Scientist: This site mixes acidic and basic side chains with polar loops and exposed hydrophobic groups, so a binder has to match charges and satisfy hydrogen bonds while covering nonpolar surface. The target is a helix-turn-helix transcriptional regulator.

The target sequence is: MKTATMRSACPISCTLDVLGDKWSLLIMRDLLLFGTNSFGEFLLSDEKIARNILADRLEVLVKEAFIVKEVSPDNKSKFLYYPTKKGVDLVPMLLQLAAWSQKHNPSCKPKKEVAAYTDSKGKAMRDLKKRIRQ

The starting minibinder, 94 residues long, is: SRVTRGMSEEEIYEQAVNEINDLINYLERRGGKSGKFAYNALASIVRDFGLDIPDELLEAVFKAKSVEEAIRLAKEARAYAREQLRRARERARQ

Backbone model:
Amino acid sequence: MKTATMRSACPISCTLDVLGDKWSLLIMRDLLLFGTNSFGEFLLSDEKIARNILADRLEVLVKEAFIVKEVSPDNKSKFLYYPTKKGVDLVPMLLQLAAWSQKHNPSCKPKKEVAAYTDSKGKAMRDLKKRIRQ
Amino acid sequence: SRVTRGMSEEEIYEQAVNEINDLINYLERRGGKSGKFAYNALASIVRDFGLDIPDELLEAVFKAKSVEEAIRLAKEARAYAREQLRRARERARQ
């Protein structure tokens, strides 16, 4: 894989160079907010990501250190995925994307899994941080 | 197929079994999912990995009236996939 050429030093542009496709942030949503951690579960998303696209995007997310891929302790032919600290730092961004869309697009529906992360007591975030891997 | 390009027969069936297991676990965890949901997931697995699973079983999944019934039928589909994996492993030893 080729290291992406930086189009500019603007932080928004830098973010889009890595996460600006249609799938990477949805995969991170599923992992961080919905608790998905296996290939077959990612395929069950409402957006219906194709297998080849999912495999490619997971590989990029691993290489860019948003997630860690581990062999399942219960099945050595299966991989599980866990967030890194860098990956968990995406949660506020995902919440802002949802808030913006809910404000401006009447077709968007609230999701309870997303709403759990706006709770001022912080339980959902504390539980998520227990899943972090290096 | 493009999905299985570069995979051995054994690897194909291992992946198919793993995906059916993921579907079963998802249905058990989430509850409330329709038979249509389970059918769509299972049919995709059958198509992409070339599984030999009876059309009648897939139709039954589509028509399932509860998530518990969908889980039971998905476990039956898993048994077919596991048999195909066992046969592939036997062929690989020869």
């Amino acid at each position: 894989m080729k290291t992406a050429t930086m189009r500019s030093a603007c932080p928004i542009s830098c973010t889009l160079d890595v996460l600006g496709d249609k799938w990477s942030l949805l995969i991170m949503r599923d992992l961080l907010l919905f608790g998905t951690n296996s290939f077959g579960e990612f395929l069950l998303s409402d957006e219906k990501i194709a297998r080849n696209i999912l495999a490619d995007r997971l590989e990029v997310l691993v290489k860019e250190a948003f997630i860690v891929k581990e062999v399942s302790p219960d099945n050595k032919s299966k991989f599980l995925y866990y967030p890194t600290k860098k990956g968990v730092d995406l949660v506020p961004m995902l919440l802002q994307l949802a808030a913006w869309s809910q404000k401006h697009n009447p077709s968007c529906k609230p999701k309870k899994e997303v709403a759990a992360y706006t709770d001022s007591k912080g339980k959902a975030m504390r539980d998520l941080k227990k899943r972090i891997r290096q | 197929s493009r999905v299985t390009r570069g995979m051995s027969e054994e690897e194909i069936y291992e992946q198919a079994v793993n995906e059916i297991n993921d579907l079963i676990n998802y249905l058990e965890r989430r509850g409330g999912k329709s038979g249509k949901f389970a059918y769509n997931a299972l049919a995709s697995i059958v198509r992409d990995f070339g599984l030999d699973i009876p059309d009648e079983l897939l139709e039954a999944v589509f028509k399932a009236k509860s998530v518990e019934e969908a889980i039971r039928l998905a476990k039956e589909a898993r048994a077919y996939a596991r048999e195909q994996l066992r046969r592939a492993r036997e062929r690989a030893r020869q």

Colleague: Every structure here is modelled, and every effect on binding is computed from the modelled interface, not measured. Each mutant is compared with the parent sequence, meaning the best design so far.

Scientist: What do L23Y and R29K do in the binder's first helix?

Colleague: They are predicted to diminish binding sharply. In the parent, Leu23 rests against the target's Leu44 and Arg29 forms a salt bridge with its Glu41. The mutant has no reliable placement. Tyrosine may crowd the leucine, or lysine may lack arginine's reach.

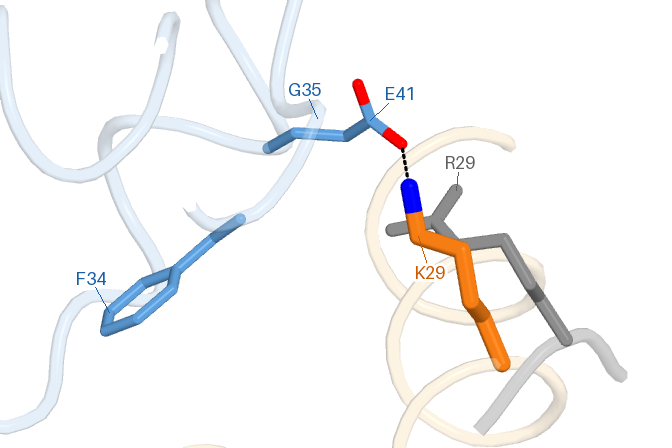
R29K near target Phe34, Gly35 and Glu41, with the old side chain gray, the new one orange and target residues blue. These views use one predicted model apiece and draw its polar contacts as dashes; the text follows the consensus of the predictions, so the two can differ.

Scientist: And R2Q, E19R, Y26D and S44T?

Colleague: A large predicted loss, with no dependable binding geometry. In helix 1, Glu19 pairs with target Arg51 and Tyr26 covers target Leu44, so the changes could bring charge repulsion and strip away hydrophobic cover. Binder Arg2 and Ser44 only graze the target.

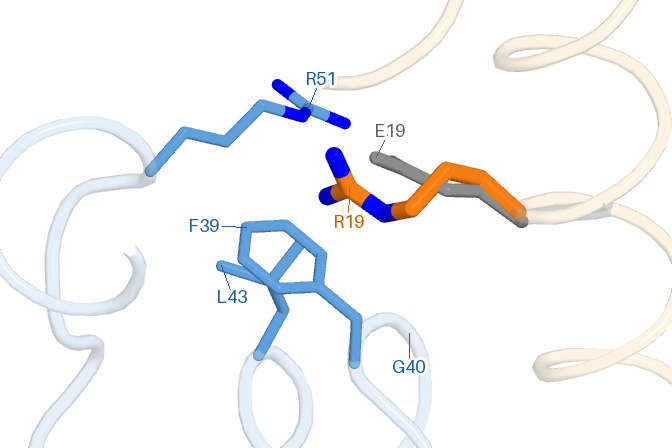
E19R, laid onto the parent's pose, with target Phe39, Gly40, Leu43 and Arg51.

Scientist: What about D48E and F49K, in helix 2?

Colleague: Binding is predicted to diminish. Asp48 forms a salt bridge with target Arg51 and Phe49 lies against it, but neither replacement keeps a steady contact. Binder Asn18 also loses its hydrogen bonds, despite added contacts at Arg29 and Arg30. Lysine is probably a poor neighbor for arginine.

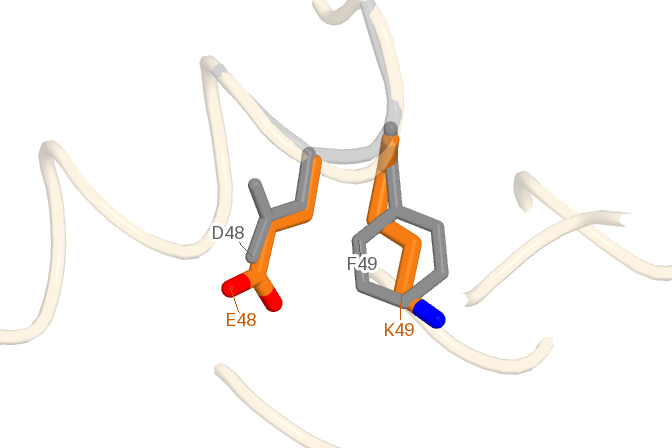
D48E and F49K, with the old binder laid onto the new pose.

Scientist: How do Q15E, V17L, D22E and F49Y fare?

Colleague: The predicted loss is large, and the binder's position becomes uncertain. Binder Gln15 and Val17 make little or no contact, and Phe49 lies against target Arg51. Asp22, in helix 1, hydrogen-bonds to the target's Ser38 and Gly40 backbone and pairs with its Lys78. Glutamate might overshoot that arrangement, though any of the changes could contribute.

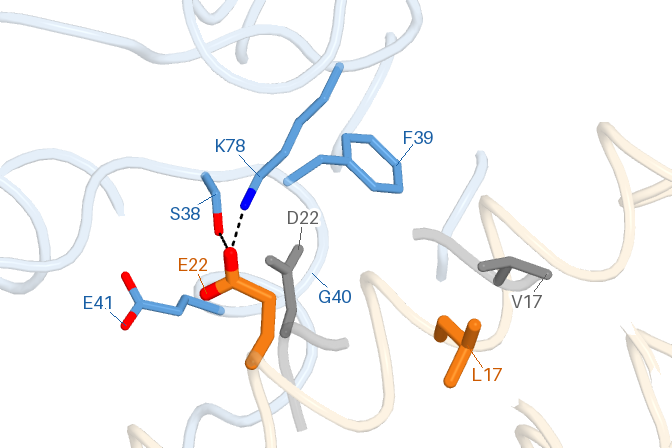
D22E and V17L, with target Ser38, Phe39, Gly40, Glu41 and Lys78.

Scientist: What happens with E19T and F49I?

Colleague: They are predicted to diminish binding greatly. Both original residues engage target Arg51, and the mutant finds no convincing pose. Losing an acid and a flat aromatic face plausibly leaves that arginine poorly matched.

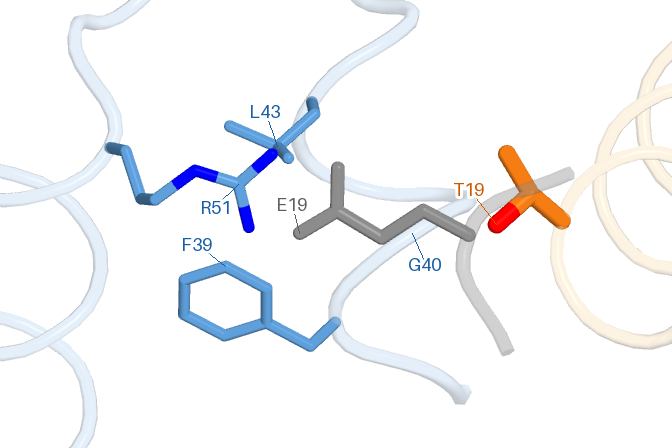
E19T with target Phe39, Gly40, Leu43 and Arg51.

Scientist: And N21D with F62R?

Colleague: That pair is predicted to boost binding and becomes the parent sequence. Neither position, in helices 1 and 3 respectively, touches the target steadily before or after, so the contacts don't explain the gain.

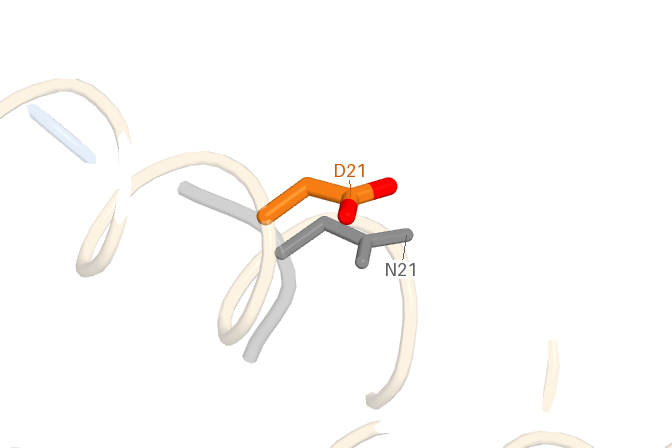
N21D, with no target residue close enough to draw.

Scientist: What do E19K, D22F, R29V and A41V do?

Colleague: They bring a large predicted loss, with no trustworthy pose. Binder Glu19, Asp22 and Arg29 normally pair with target Arg51, Lys78 and Glu41, and their replacements cannot form those salt bridges, which is the likely trouble. Ala41, in helix 2, only brushes target Leu44.

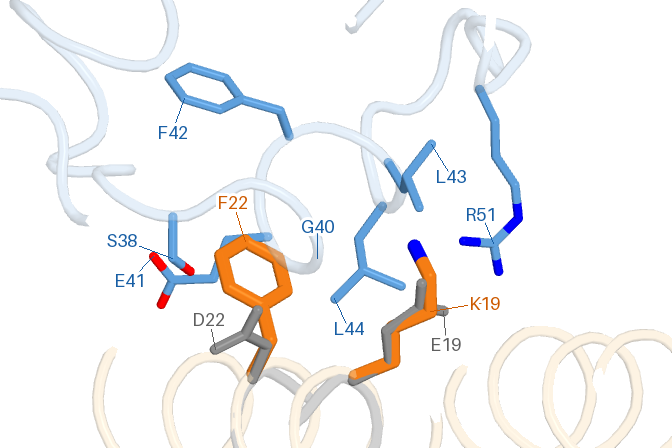
D22F and E19K, laid onto the parent's pose, with target residues including Ser38, Gly40, Glu41 and Arg51.

Scientist: How about N18M, R30Q, F37Y and D48S?

Colleague: Predicted binding diminishes steeply, and no reliable pose emerges. In helix 1, Asn18 hydrogen-bonds to target Asn75 and Ser77, a job methionine is unsuited to. Binder Arg30 and Asp48 give up charges that pair with target Glu113 and Arg51, while Phe37 gains a hydroxyl near target Leu44. The causes can't be separated.

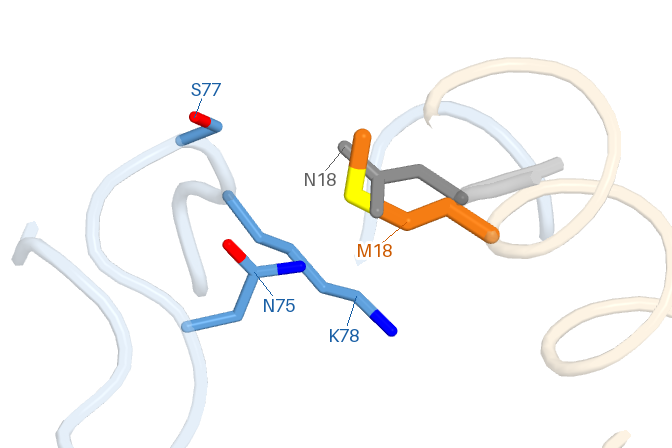
N18M with target Asn75, Ser77 and Lys78.

Scientist: And E19D with R29Q?

Colleague: The result is a large predicted loss. Asp19 keeps the salt bridge to target Arg51. Gln29, however, only grazes target Glu41, where arginine formed a salt bridge while also reaching the target's Phe34 backbone and Gly35. That points toward position 29, without isolating it.

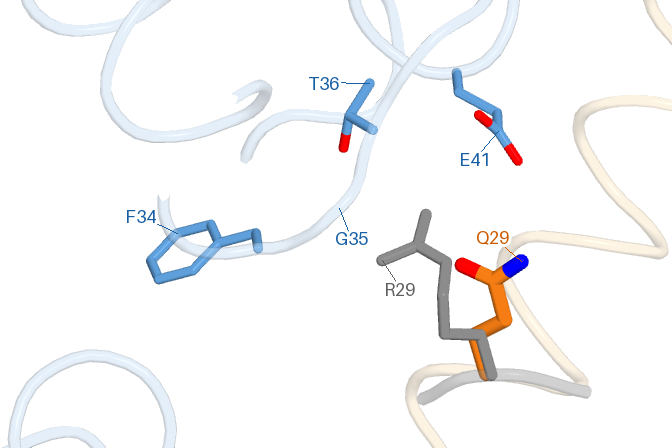
R29Q with target Phe34, Gly35, Thr36 and Glu41.

Scientist: What about D22N and R29T?

Colleague: They are predicted to diminish binding severely, leaving the pose unresolved. Asparagine keeps aspartate's shape but lacks the charge to pair with target Lys78. Threonine is neutral and probably too short for target Glu41.

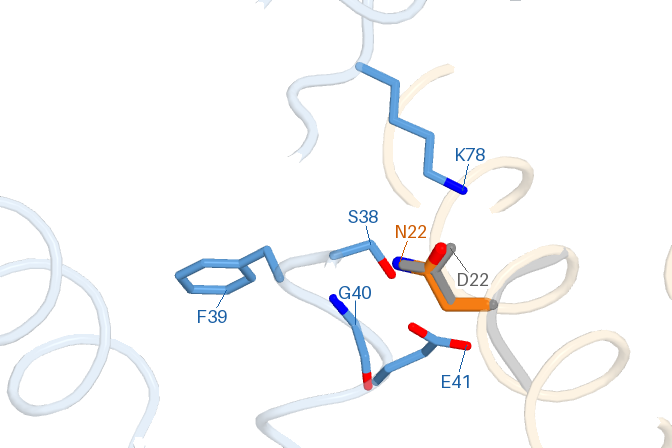
D22N, laid onto the parent's pose, with target Ser38, Phe39, Gly40, Glu41 and Lys78.

Scientist: What comes of N40E and S44K, in helix 2?

Colleague: A predicted gain, so both join the parent sequence. Neither original residue has a steady contact, Glu40 makes none, and Lys44 sits near the like-charged target Arg51. Elsewhere, binder Asp21 gains a salt bridge to target Lys78, so the benefit may be indirect.

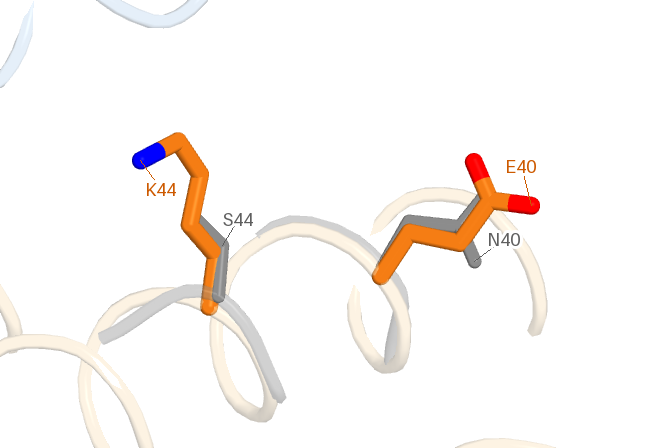
S44K and N40E, with no target residue close enough to draw.

Scientist: And V3P, S8T, N18E and A79E?

Colleague: Together they give a large predicted loss. Pro3 lies against target Arg51 as valine did, and binder positions 8 and 79 stay clear of the target. Glu18 leans on target Lys78 but loses asparagine's hydrogen bonds to target Asn75 and Ser77. That loop may need an amide, which both donates and accepts.

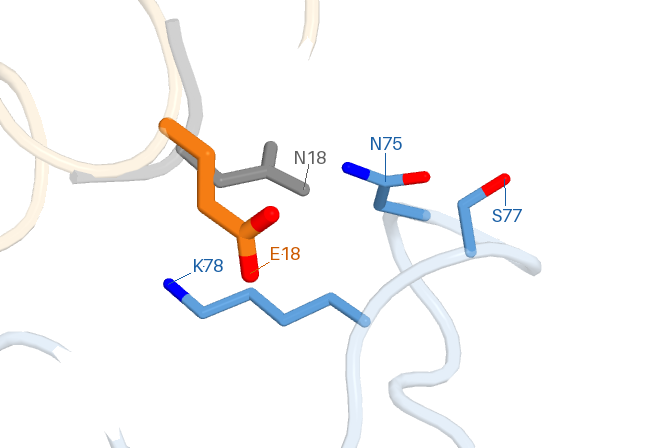
N18E with target Asn75, Ser77 and Lys78.

Scientist: How do R2E, N25Q, E28R and E59M fare?

Colleague: They are predicted to boost binding, and all are carried forward. In helix 1, Asn25 hardly reaches the target, whereas the longer Gln25 hydrogen-bonds to its Asn37 and Glu41. The other changed residues make no steady contact. Binder Tyr26 gains a hydrogen bond to the target's Leu44 backbone, and Arg29 trades the target's Phe34 backbone for its Gly35 backbone and Asn37, although Asp21's salt bridge goes. Gln25 is a plausible contributor, but it isn't tested alone.

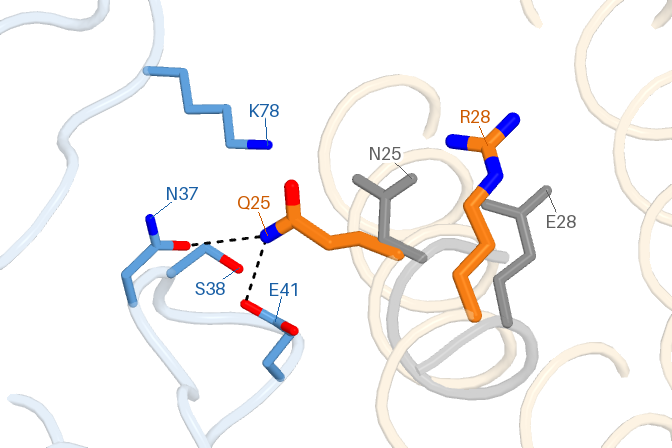
N25Q and E28R, with target Asn37, Ser38, Glu41 and Lys78.

Scientist: What about V3I and K33F, both in loops?

Colleague: Here there is a predicted loss. Ile3 keeps valine's contact with target Arg51, but Phe33 touches nothing steadily, whereas Lys33 pairs with target Asp46. Binder Tyr26 and Arg29 also lose their recently gained hydrogen bonds. The missing charge may matter.

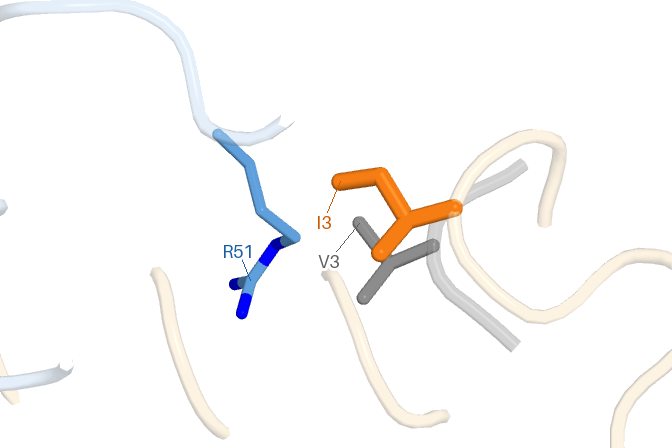
V3I with target Arg51.

Scientist: And Q25Y with F37W?

Colleague: Those changes are predicted to diminish binding. Trp37, in helix 2, still meets target Leu44. Tyr25 rests on target Glu41 without glutamine's hydrogen bonds, and the same bonds from binder Tyr26 and Arg29 disappear. Bulk seems a poor substitute for polar pairing.

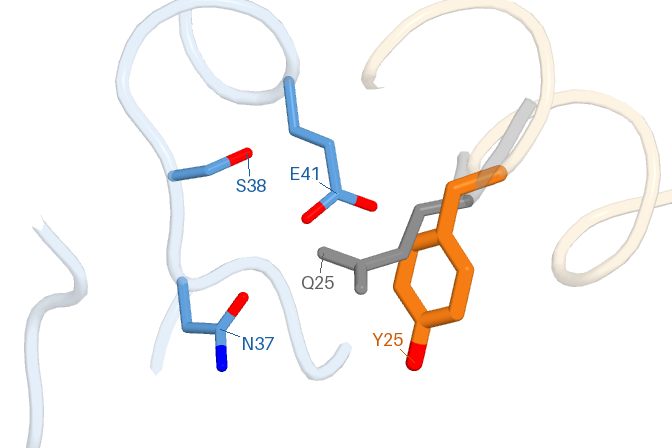
Q25Y with target Asn37, Ser38 and Glu41.

Scientist: What do Y26I and K44M do?

Colleague: The predicted loss is large. Ile26 still touches target Glu41 but gives up tyrosine's packing and backbone hydrogen bond at target Leu44. Binder Met44 gains a contact with target Leu43 that lysine lacked, while Gln25 and Arg29 lose some of theirs. Position 26 may need tyrosine's ring and hydroxyl.

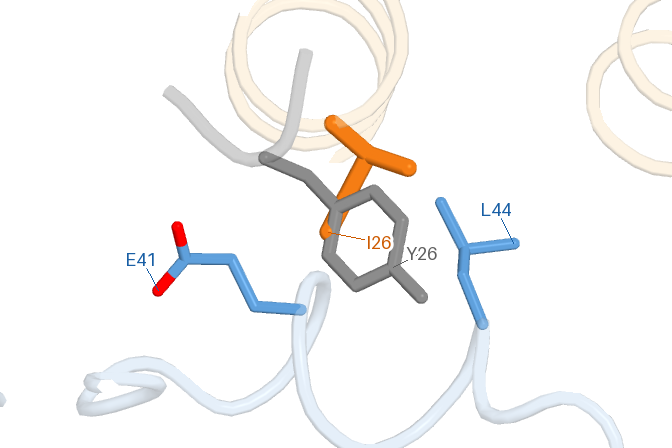
Y26I with target Glu41 and Leu44.

Scientist: How about D21E, Q25E, R29A and R30E?

Colleague: Binding is predicted to diminish substantially, and the binder shifts. Position 21 stays marginal, while the others lose steady contact altogether. Gone are Gln25's hydrogen bonds, Arg29's network around target Glu41, and Arg30's contacts with target Phe34 and Glu113. Acids facing those target glutamates probably repel them.

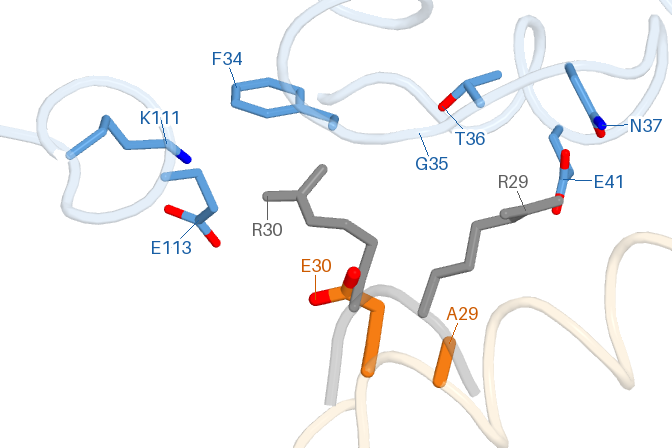
R29A and R30E, with target residues including Phe34, Gly35, Asn37, Glu41 and Glu113.

Scientist: And Q15K, Q25E, F49Y and A79E?

Colleague: They produce a predicted loss. Tyr49 hydrogen-bonds to target Arg51 in place of phenylalanine's packing, Lys15 loses a glancing contact, and position 79 stays clear of the target. Glu25 touches target Glu41 but loses the hydrogen bonds to it and to target Asn37, plausibly because a carboxylate cannot donate them.

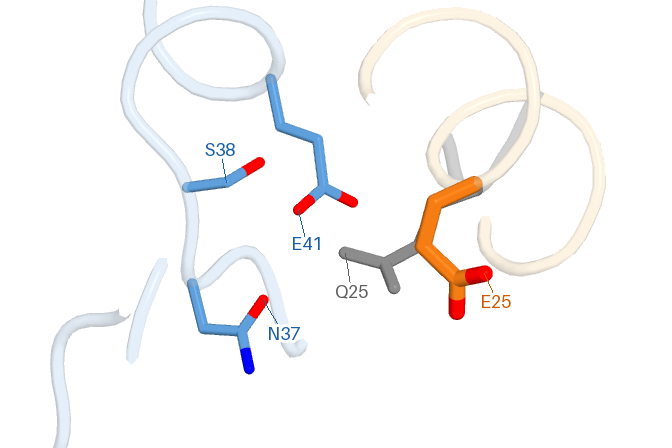
Q25E with target Asn37, Ser38 and Glu41.

Scientist: Which design comes out best overall?

Colleague: The one carrying R2E, N21D, N25Q, E28R, N40E, S44K, E59M and F62R. It shows a large predicted gain over the start, with a confidently modelled interface.

Its sequence is: SEVTRGMSEEEIYEQAVNEIDDLIQYLRRRGGKSGKFAYEALAKIVRDFGLDIPDELLMAVRKAKSVEEAIRLAKEARAYAREQLRRARERARQ

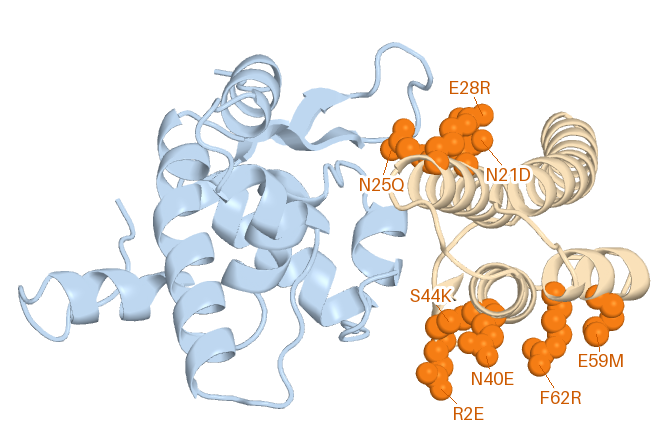
The final complex, with the target pale blue, the binder pale orange and side chains that differ from the start as orange spheres.

Scientist: So what does this target want from a binder?

Colleague: The predictions favor a mostly polar face on helix 1. That means amides at Asn18, for target Asn75 and Ser77, and at Gln25, for target Asn37 and Glu41. It also means a short acid, Asp22, for target Ser38, Gly40 and Lys78, and a long base, Arg29, for target Glu41 and the nearby loop.

Binder Leu23, Tyr26 and Phe37 cover target Leu44, while Glu19, Asp48 and Phe49 give target Arg51 acids and an aromatic face. In the binder's loop, Arg30 and Lys33 pair with target Glu113 and Asp46.

Because the changes come in groups, each preference is an inference. Still, the predictions favor keeping those residues and varying positions with little or no contact. They argue against removing or reversing paired charges, replacing the amides with acids or bulky groups, and assuming that a conservative swap is harmless.